Design review of a minibinder against a Saprospiraceae CBS domain protein

The surface that the binder covers on this CBS domain-containing protein, from a Saprospiraceae bacterium, is a largely hydrophobic patch of helices bordered by an acidic loop. The binder is a helical miniprotein of 90 residues. All structures here are computed rather than measured, as is every judgment that a change strengthens, weakens or preserves binding.

Target sequence: MLSKTPISQIMTKDVVVLDINDNLTEAERVFGNRSLRHAPVLDNGQVVGMLSLVDLRRNLQVDDQPEAFMRASRVGDLMTPDPVSVQVNASVLEVASIFTGDDFHAIPVLEGDRIAGIVSTTDIIKFLIDSDREGD

Starting binder sequence: SRELEEDIEDFEEILEELKERVKNMTEGDVDIVLAIPIMIRKFKAEGNPEIVDELMELFKMAIEVMKKNDGKFSKERIEAVEKLLKKVSR

The predicted pose of the binder on its target:
Amino acid sequence: MLSKTPISQIMTKDVVVLDINDNLTEAERVFGNRSLRHAPVLDNGQVVGMLSLVDLRRNLQVDDQPEAFMRASRVGDLMTPDPVSVQVNASVLEVASIFTGDDFHAIPVLEGDRIAGIVSTTDIIKFLIDSDREGD
Amino acid sequence: SRELEEDIEDFEEILEELKERVKNMTEGDVDIVLAIPIMIRKFKAEGNPEIVDELMELFKMAIEVMKKNDGKFSKERIEAVEKLLKKVSR
């Protein structure tokens, strides 16, 4: 029952985050040895953006002096601001509907104003397909 | 490269499973209909037009199955799914 399944059952709880004032060298280190494609961006503990690995890599290809650019640039300059988010008790159906309506690939999951997790389109697709094989 | 090749292989198994479930779809299987447009948006963004074409055909087949099962699926639900098809078709 997608309408009864909370997103907290499928979200990634050990979410890796960035700070809005981190430079791009720090951001690349955070993405480096992890299979991360998206990270929420925080300002004073509140989610204010999302940064993707694609966004980071695209900007590195524009500069002739990438090391200087990376030190001078901030995560806040590259992030997608004001991301769509859901609460931990949102249903899987609600989240699936968001992903069908917009071009988001991942959204933060909140408990109140605090980051609690992240959920991706891949997470939703896998759950929708696998849950139907297990039955009620 | 290697991740992409593995994603394509896993997807072919998923696609074959979805085809079988769509052919035998009942009202309880409507959740599968939501997965298809999410997959279309994902593979469009990743630049996989062959997979997008297969998913589009599968989505159209799912709508046809819903329409042929008179009274099992509400008209409002069928109309909502048709709107999603238009949205992902451009």
């Amino acid at each position: 029952m997608l309408s009864k399944t909370p997103i907290s059952q499928i979200m990634t709880k050990d979410v890796v985050v960035l700070d809005i004032n981190d430079n791009l060298t720090e951001a690349e280190r955070v993405f480096g040895n992890r299979s991360l494609r998206h990270a929420p961006v925080l300002d004073n503990g509140q989610v204010v953006g999302m940064l993707s690995l694609v966004d980071l890599r695209r900007n590195l290809q524009v500069d002739d002096q990438p090391e200087a650019f990376m030190r001078a640039s901030r995560v806040g300059d590259l992030m997608t601001p004001d991301p769509v988010s859901v609460q931990v008790n949102a249903s899987v159906l609600e989240v699936a509907s968001i992903f069908t309506g917009d071009d988001f690939h991942a959204i933060p999951v909140l408990e109140g104003d605090r980051i609690a997790g992240i959920v991706s389109t891949t997470d939703i697709i896998k759950f929708l397909i696998d849950s139907d094989r297990e039955g009620d | 490269s290697r991740e992409l090749e593995e994603d394509i292989e896993d997807f072919e198994e998923i696609l074959e499973e979805l085809k079988e479930r769509v052919k035998n779809m009942t009202e309880g299987d409507v959740d599968i209909v939501l997965a298809i447009p999410i997959m279309i948006r994902k593979f469009k963004a990743e630049g996989n037009p062959e997979i997008v074409d297969e998913l589009m055909e599968l989505f159209k087949m799912a709508i046809e199955v819903m329409k042929k099962n008179d009274g099992k699926f509400s008209k409002e639900r069928i109309e909502a799914v048709e709107k999603l098809l238009k949205k992902v078709s451009r």

At the start, the binder's second helix sets Ile38 among target Ala96, Phe99, Thr100, Thr121 and Ile125, while its first helix lies against target Ile129. Each step makes one or more replacements in the current lead, the best binder so far, which is initially the starting design.

Step 1, Leu18→Gln + Leu34→Tyr + Ala35→Asn, is predicted to be strongly unfavorable for binding. In the current lead, Leu18 rests on target Ile129 and Ala35 on target Leu128, with Leu34 grazing the same surface. The variant cannot be placed reliably. Polar amides may suit these hydrophobic partners poorly, or tyrosine may be too bulky, but the effects cannot be separated.

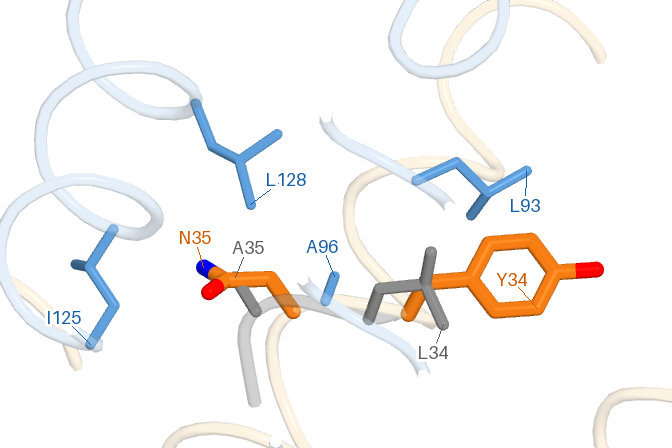
Leu34→Tyr and Ala35→Asn, with old side chains in gray, new ones in orange, and target Leu93, Ala96, Ile125 and Leu128 in blue. Each close-up shows one of several predicted models, with close polar atoms joined by dashes; the text follows the consensus of the predictions, so the two can differ.

Step 2 evaluates Arg21→Leu + Ile38→Leu + Arg41→Lys. This binder is expected to bind far more weakly than the current lead. Binder Arg21 and Arg41 form salt bridges with target Asp132 and Asp103, respectively, so the replacements alter two charged contacts along with the central isoleucine. With no dependable model of the complex, none can be singled out.

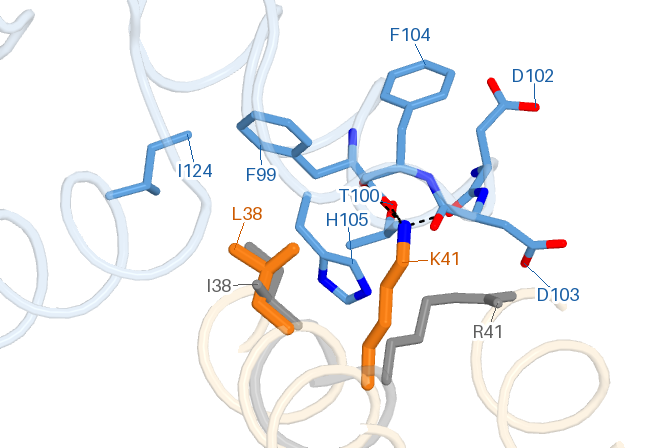
Ile38→Leu and Arg41→Lys near target Phe99, Thr100, Asp103 and Ile124.

In step 3, the Met39→Leu variant is predicted to bind the target worse. Binder Met39 lies against target Ile125, and the variant's position is uncertain. Leucine is also hydrophobic, so its branched shape may be the difficulty.

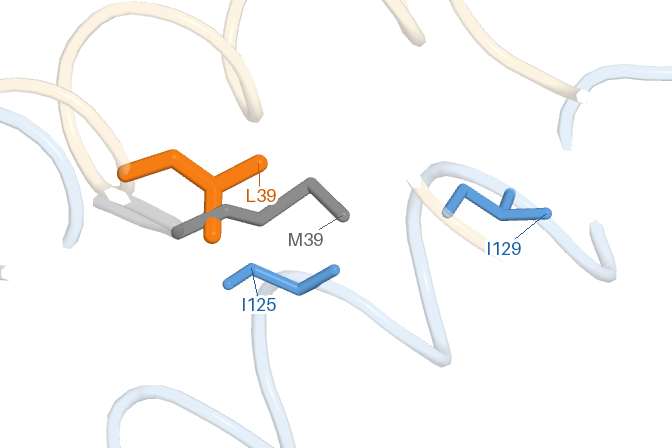
Met39→Leu beside target Ile125 and Ile129.

Step 4 examines Arg41→Lys alone, and computed binding is diminished. Binder Arg41 hydrogen-bonds to the backbone of target Thr100, touches Asp102 and pairs with Asp103. Lysine keeps the charge but has less reach and fewer hydrogen-bond donors, which may matter in this design, although no reliable geometry confirms it.

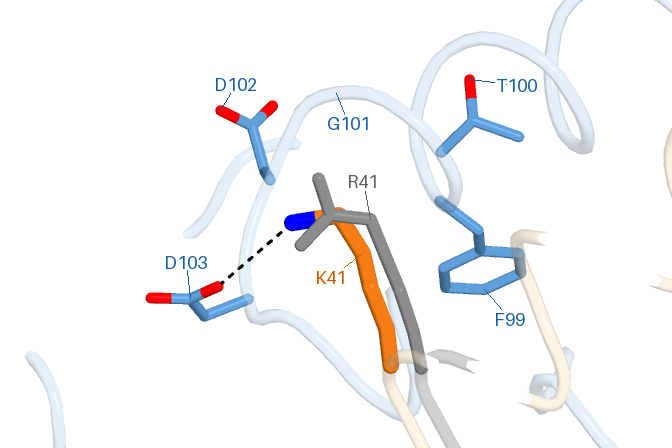
Arg41→Lys beside target residues Phe99 through Asp103.

In step 5, Arg21→Lys + Met39→Ala, within the binding region, has a roughly neutral influence on modelled binding. Binder Lys21 loses arginine's salt bridge to target Asp132 and its hydrogen bond to the Ile129 backbone, and binder Ala39 scarcely reaches target Ile125. These contacts therefore seem dispensable, and a small residue at binder position 39 may fit more easily than leucine. The current lead is unchanged.

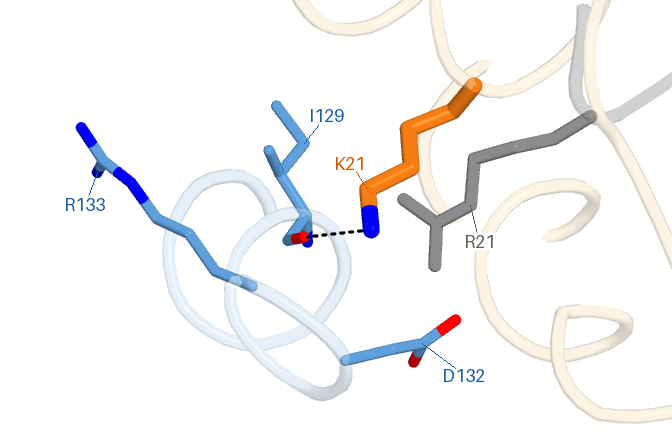
Arg21→Lys near target Ile129, Asp132 and Arg133.

Step 6, Thr26→Gly, is computed to be unfavorable. Binder Thr26 sits in a loop with no lasting hold on the target, and the variant has no clear placement, so contacts do not explain the result. Glycine might loosen the loop leading into the second helix.

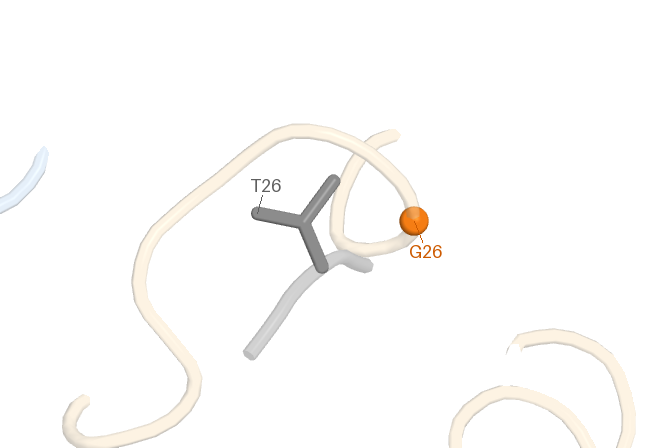
Thr26→Gly, with no target residue close enough to be drawn.

Step 7 evaluates Ile38→Tyr. This binder is predicted to bind far more weakly than the current lead, and finds no convincing position on the target. Isoleucine fits the mostly nonpolar hollow around target Ala96, Phe99 and Ile125, where tyrosine probably brings too much bulk and a hydroxyl that is costly to bury.

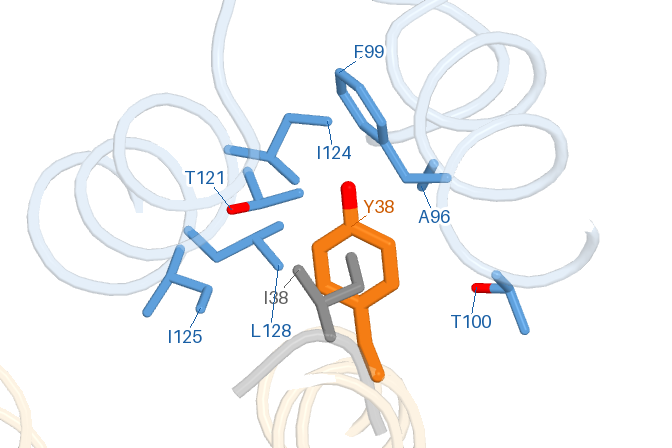
Ile38→Tyr among target Ala96, Phe99, Thr100, Thr121 and Ile125.

In step 8, the Pro37→Leu + Ile38→Tyr variant is expected to bind the target far worse. Binder Pro37 touches target Thr100 beforehand, and the new contacts are unresolved. The tyrosine is damaging alone, so this shows only that leucine does not rescue it. The starting design remains the current lead.

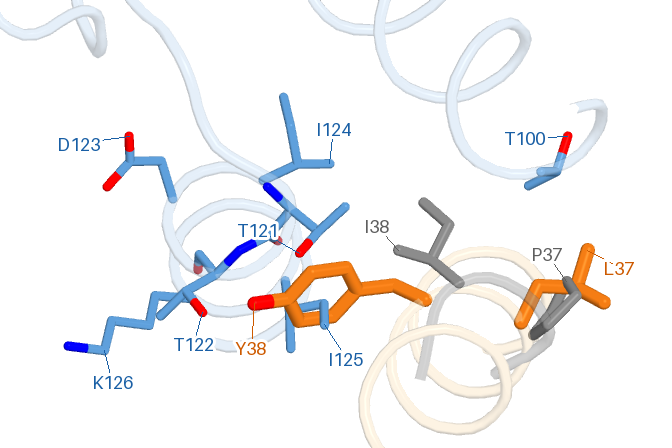
Pro37→Leu + Ile38→Tyr laid onto the earlier design's pose, near target Thr100 and Thr121 through Lys126.

Step 9 examines Arg2→Phe + Gly28→Arg + Ala45→Tyr, and predicted binding is enhanced. Where binder Ala45 only brushes target His105, Tyr45 reaches from the second helix to both Val54 and His105. In the binder's loops, Phe2 gains contact with target Leu53, while Arg28 finds no regular partner. The aromatic rings plausibly help by widening the interface, though neither is tested alone. All three replacements are carried forward.

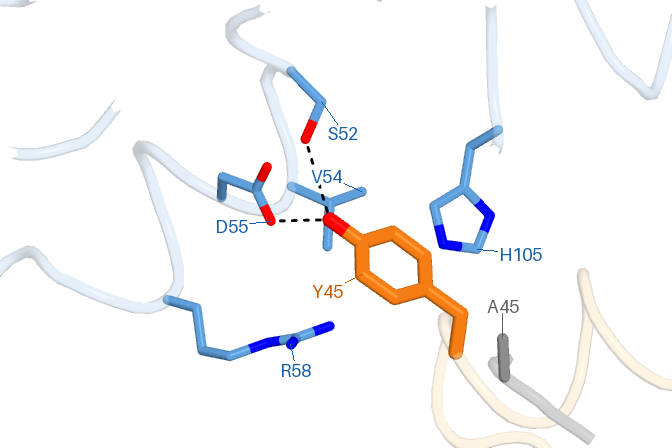
Ala45→Tyr near target Ser52, Val54, Arg58 and His105.

In step 10, Phe11→Trp + Arg41→Lys, within the binding region, favors modelled binding. On the binder's first helix, Trp11 reaches target Thr122 and Ile125, whereas Phe11 has no consistent contact. Binder Lys41 keeps the salt bridge to target Asp103 and bonds to the backbones of Thr100 and Asp102, and binder Glu46 gains a backbone hydrogen bond with target Arg58. Since lysine alone hurts in step 4, tryptophan is the likelier source of the gain, but the background has also changed. Both replacements join the current lead.

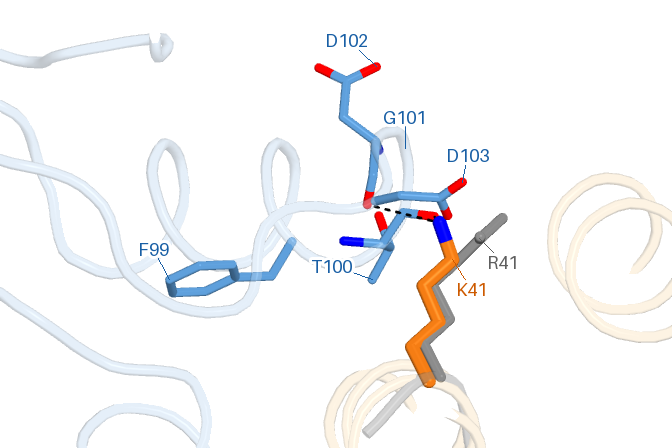
Arg41→Lys with target Phe99, Thr100, Gly101, Asp102 and Asp103.

Step 11, Arg21→Thr + Ile38→Phe, is unfavorable in the prediction. Binder Thr21 gives up arginine's contacts with target Ile129 and Asp132. Binder Phe38 stays in the hollow but trades target Thr121 for Ile124 and Leu128. Given steps 5 and 7, an ill-fitting ring seems the more probable cause, though threonine may contribute.

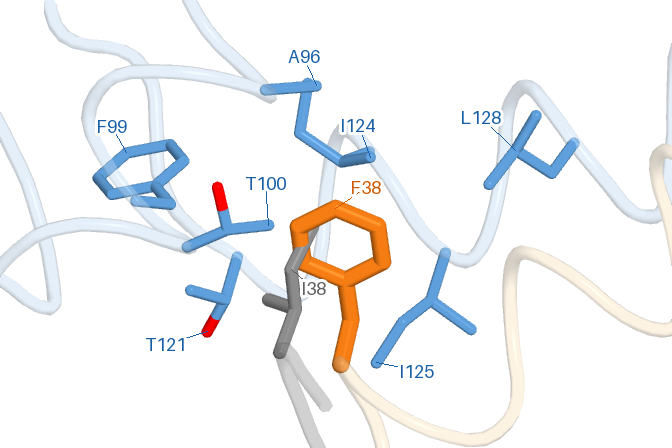
Ile38→Phe among target Ala96, Phe99, Ile124, Ile125 and Leu128.

Step 12 evaluates Lys68→Ala. This binder is expected to bind about as strongly as the current lead. The position is on the binder's third helix, where neither side chain engages the target, and the replacement is not kept.

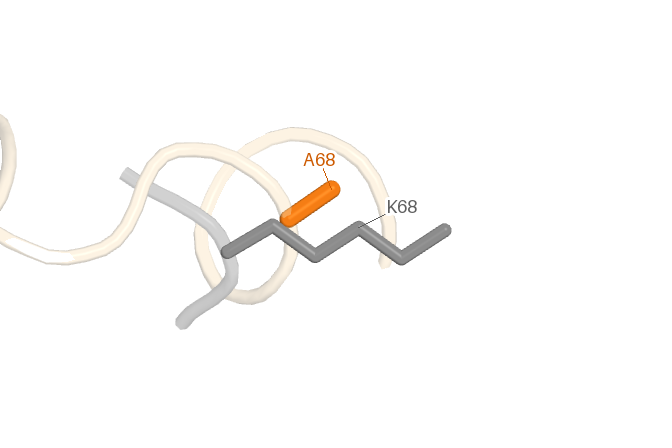
Lys68→Ala, with no target residue near enough to appear.

In step 13, the Tyr45→Pro + Lys87→Arg variant is predicted to bind the target far worse. In the current lead, Tyr45 hydrogen-bonds to target Ser52 and lies on Val54 and His105. Proline loses all of this and may distort the helix, as the lost bonds from binder Lys42 and Glu46 to target Thr122 and Arg58 suggest. Binder position 87 only skims the target with either residue, making proline the main suspect.

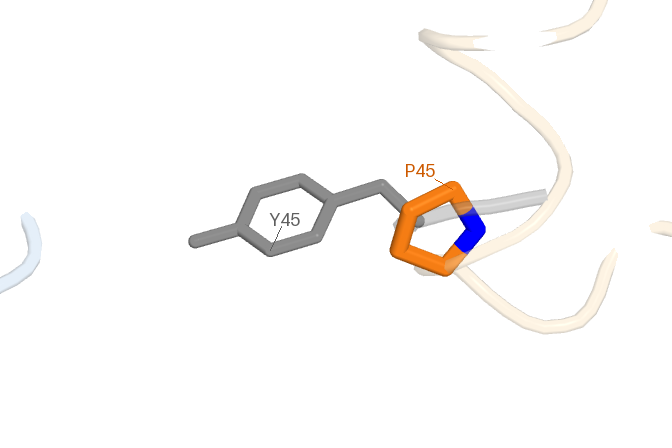
Tyr45→Pro, with the old binder laid onto the new pose and no target residue close enough to be drawn.

Step 14 examines Pro37→Asn, and computed binding is enhanced. Both residues touch target Thr100, so the local contact does not explain the gain. Removing proline may let the second helix settle differently: binder Asp31 now meets target Leu128, binder Lys41 meets target Phe99, and binder Tyr45 adds a backbone hydrogen bond with target Arg58, while a few peripheral contacts lapse. This variant becomes the current lead.

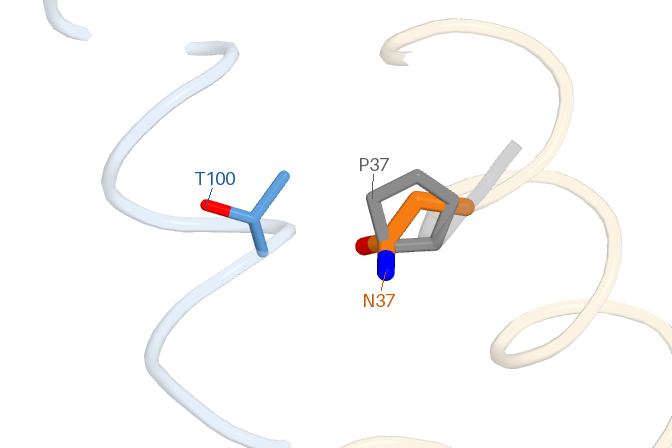
Pro37→Asn beside target Thr100.

In step 15, Glu6→His + Asn37→Met + Tyr45→Phe, in and around the binding region, strongly disfavors modelled binding. Binder His6 loses a faint contact with target Arg34, and binder Met37 still touches target Thr100. Binder Phe45 retains target His105 but loses Ser52, Val54 and Arg58, and the whole binder shifts. The missing hydroxyl is a plausible cause, although the other replacements cannot be excluded.

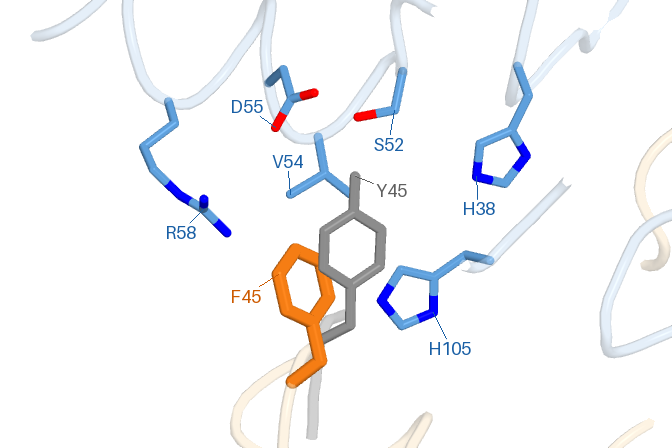
Tyr45→Phe near target Ser52, Val54, Arg58 and His105.

Step 16, Tyr45→Thr, is predicted to be strongly unfavorable. Of tyrosine's partners, threonine keeps only target His105, and hydrogen bonds from binder Lys41, Lys42 and Lys87 disappear as well. This single replacement isolates the importance of Tyr45. A hydroxyl apparently needs the long aromatic ring to carry it to target Ser52.

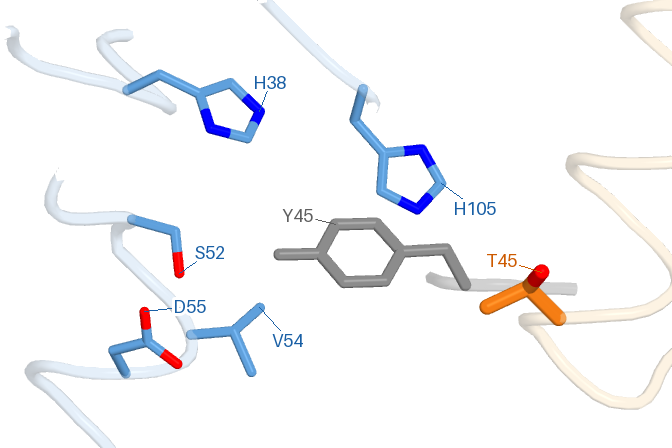
Tyr45→Thr near target His38, Ser52, Val54 and His105.

Step 17 evaluates Asp31→Leu + Lys42→Glu. This binder is expected to bind far more weakly than the current lead. On the binder's second helix, Leu31 exchanges target Leu128 for Leu93, and Glu42 bonds to target His105 and Thr121 in place of Thr122. The binder moves, and its Trp11 leaves target Thr122 and Ile125. The new contacts seem to come at the expense of better ones.

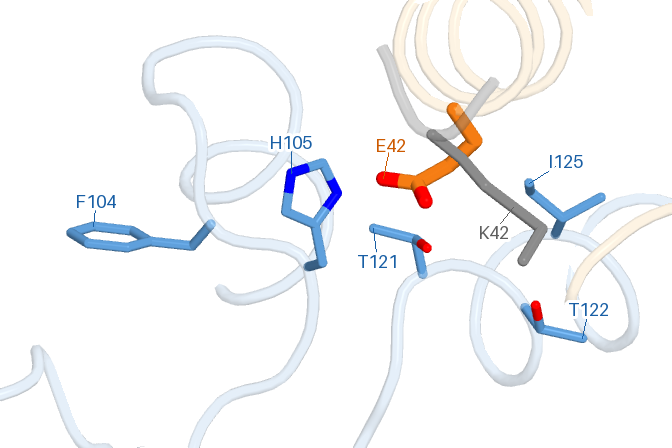
Lys42→Glu near target His105, Thr121, Thr122 and Ile125.

In step 18, the Lys42→Glu variant is predicted to bind the target worse. Glutamate again abandons target Thr122 for His105, and binder Lys87 loses its bond to target Gly101. A new salt bridge from binder Asp10 to target Lys126 does not compensate. The smaller loss than in step 17 suggests that Asp31→Leu adds harm there.

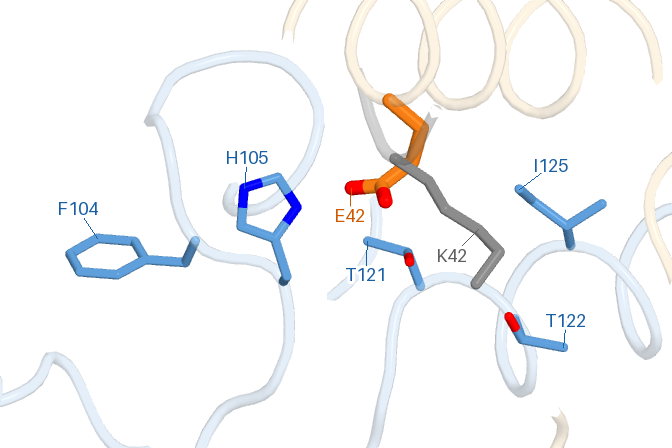
Lys42→Glu with target Phe104, His105, Thr121 and Thr122.

Step 19 examines Lys87→Phe, and modelled binding is diminished. From the binder's fourth helix, Lys87 donates a hydrogen bond to the backbone of target Gly101. Phenylalanine cannot do so and hardly meets the surface, which probably outweighs a new salt bridge between binder Glu6 and target Arg37.

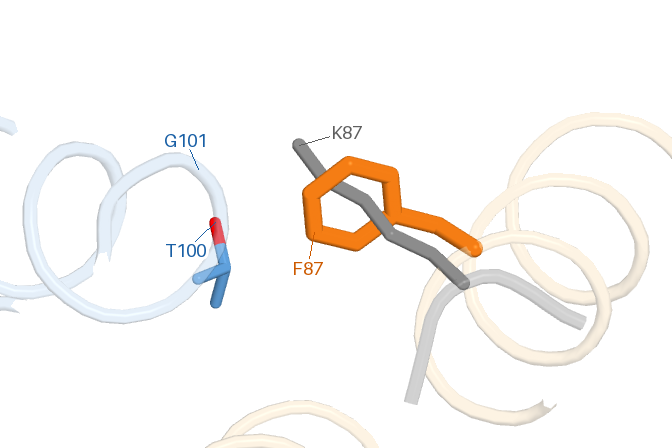
Lys87→Phe beside target Thr100 and Gly101.

The best design overall comes from step 14 and carries Arg2→Phe + Phe11→Trp + Gly28→Arg + Pro37→Asn + Arg41→Lys + Ala45→Tyr. It is predicted to bind far better than the start, and its interface is modelled with confidence.

Final binder sequence: SFELEEDIEDWEEILEELKERVKNMTERDVDIVLAINIMIKKFKYEGNPEIVDELMELFKMAIEVMKKNDGKFSKERIEAVEKLLKKVSR

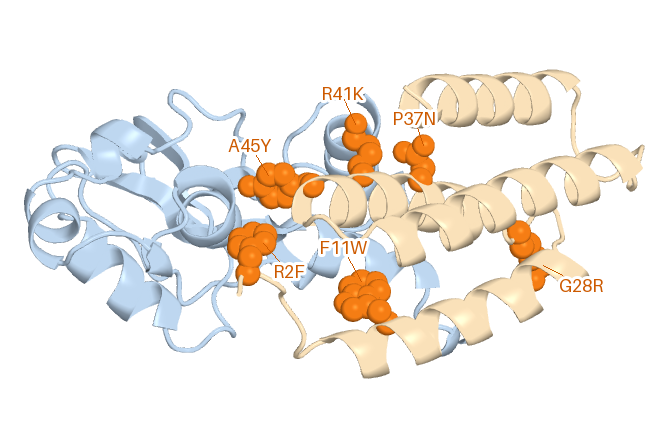
The whole final complex, with the target in pale blue, the binder in pale orange and side chains that differ from the start as orange spheres.

The predictions favor a binder whose second helix holds the target at two main points. Binder position 38 is best served, among the residues tried, by isoleucine, a compact hydrophobic side chain in the hollow around target Phe99 and Ile125. Binder position 45 calls for tyrosine, with its ring on target Val54 and His105 and its hydroxyl at Ser52. Around these, the models favor asparagine over proline at binder position 37, a positive residue at 41 facing target Asp103, and lysines at binder positions 42 and 87 for hydrogen bonds to target Thr122 and the Gly101 backbone. Binder Trp11 extends the hydrophobic contact, although its benefit is seen only together with Lys41. Binder Phe2 and Arg28 have no steady contacts in the final interface, so their value is uncertain.

The predictions argue against aromatic rings at binder position 38, giving up Tyr45, a negative charge at 42, leucine at 39, phenylalanine at 87 and glycine at 26. More tentatively, they discourage polar replacements at binder positions 18 and 35, which face target Ile129 and Leu128. Lys68→Ala and the pair Arg21→Lys + Met39→Ala leave expected binding about the same, and show where the binder has some room to vary.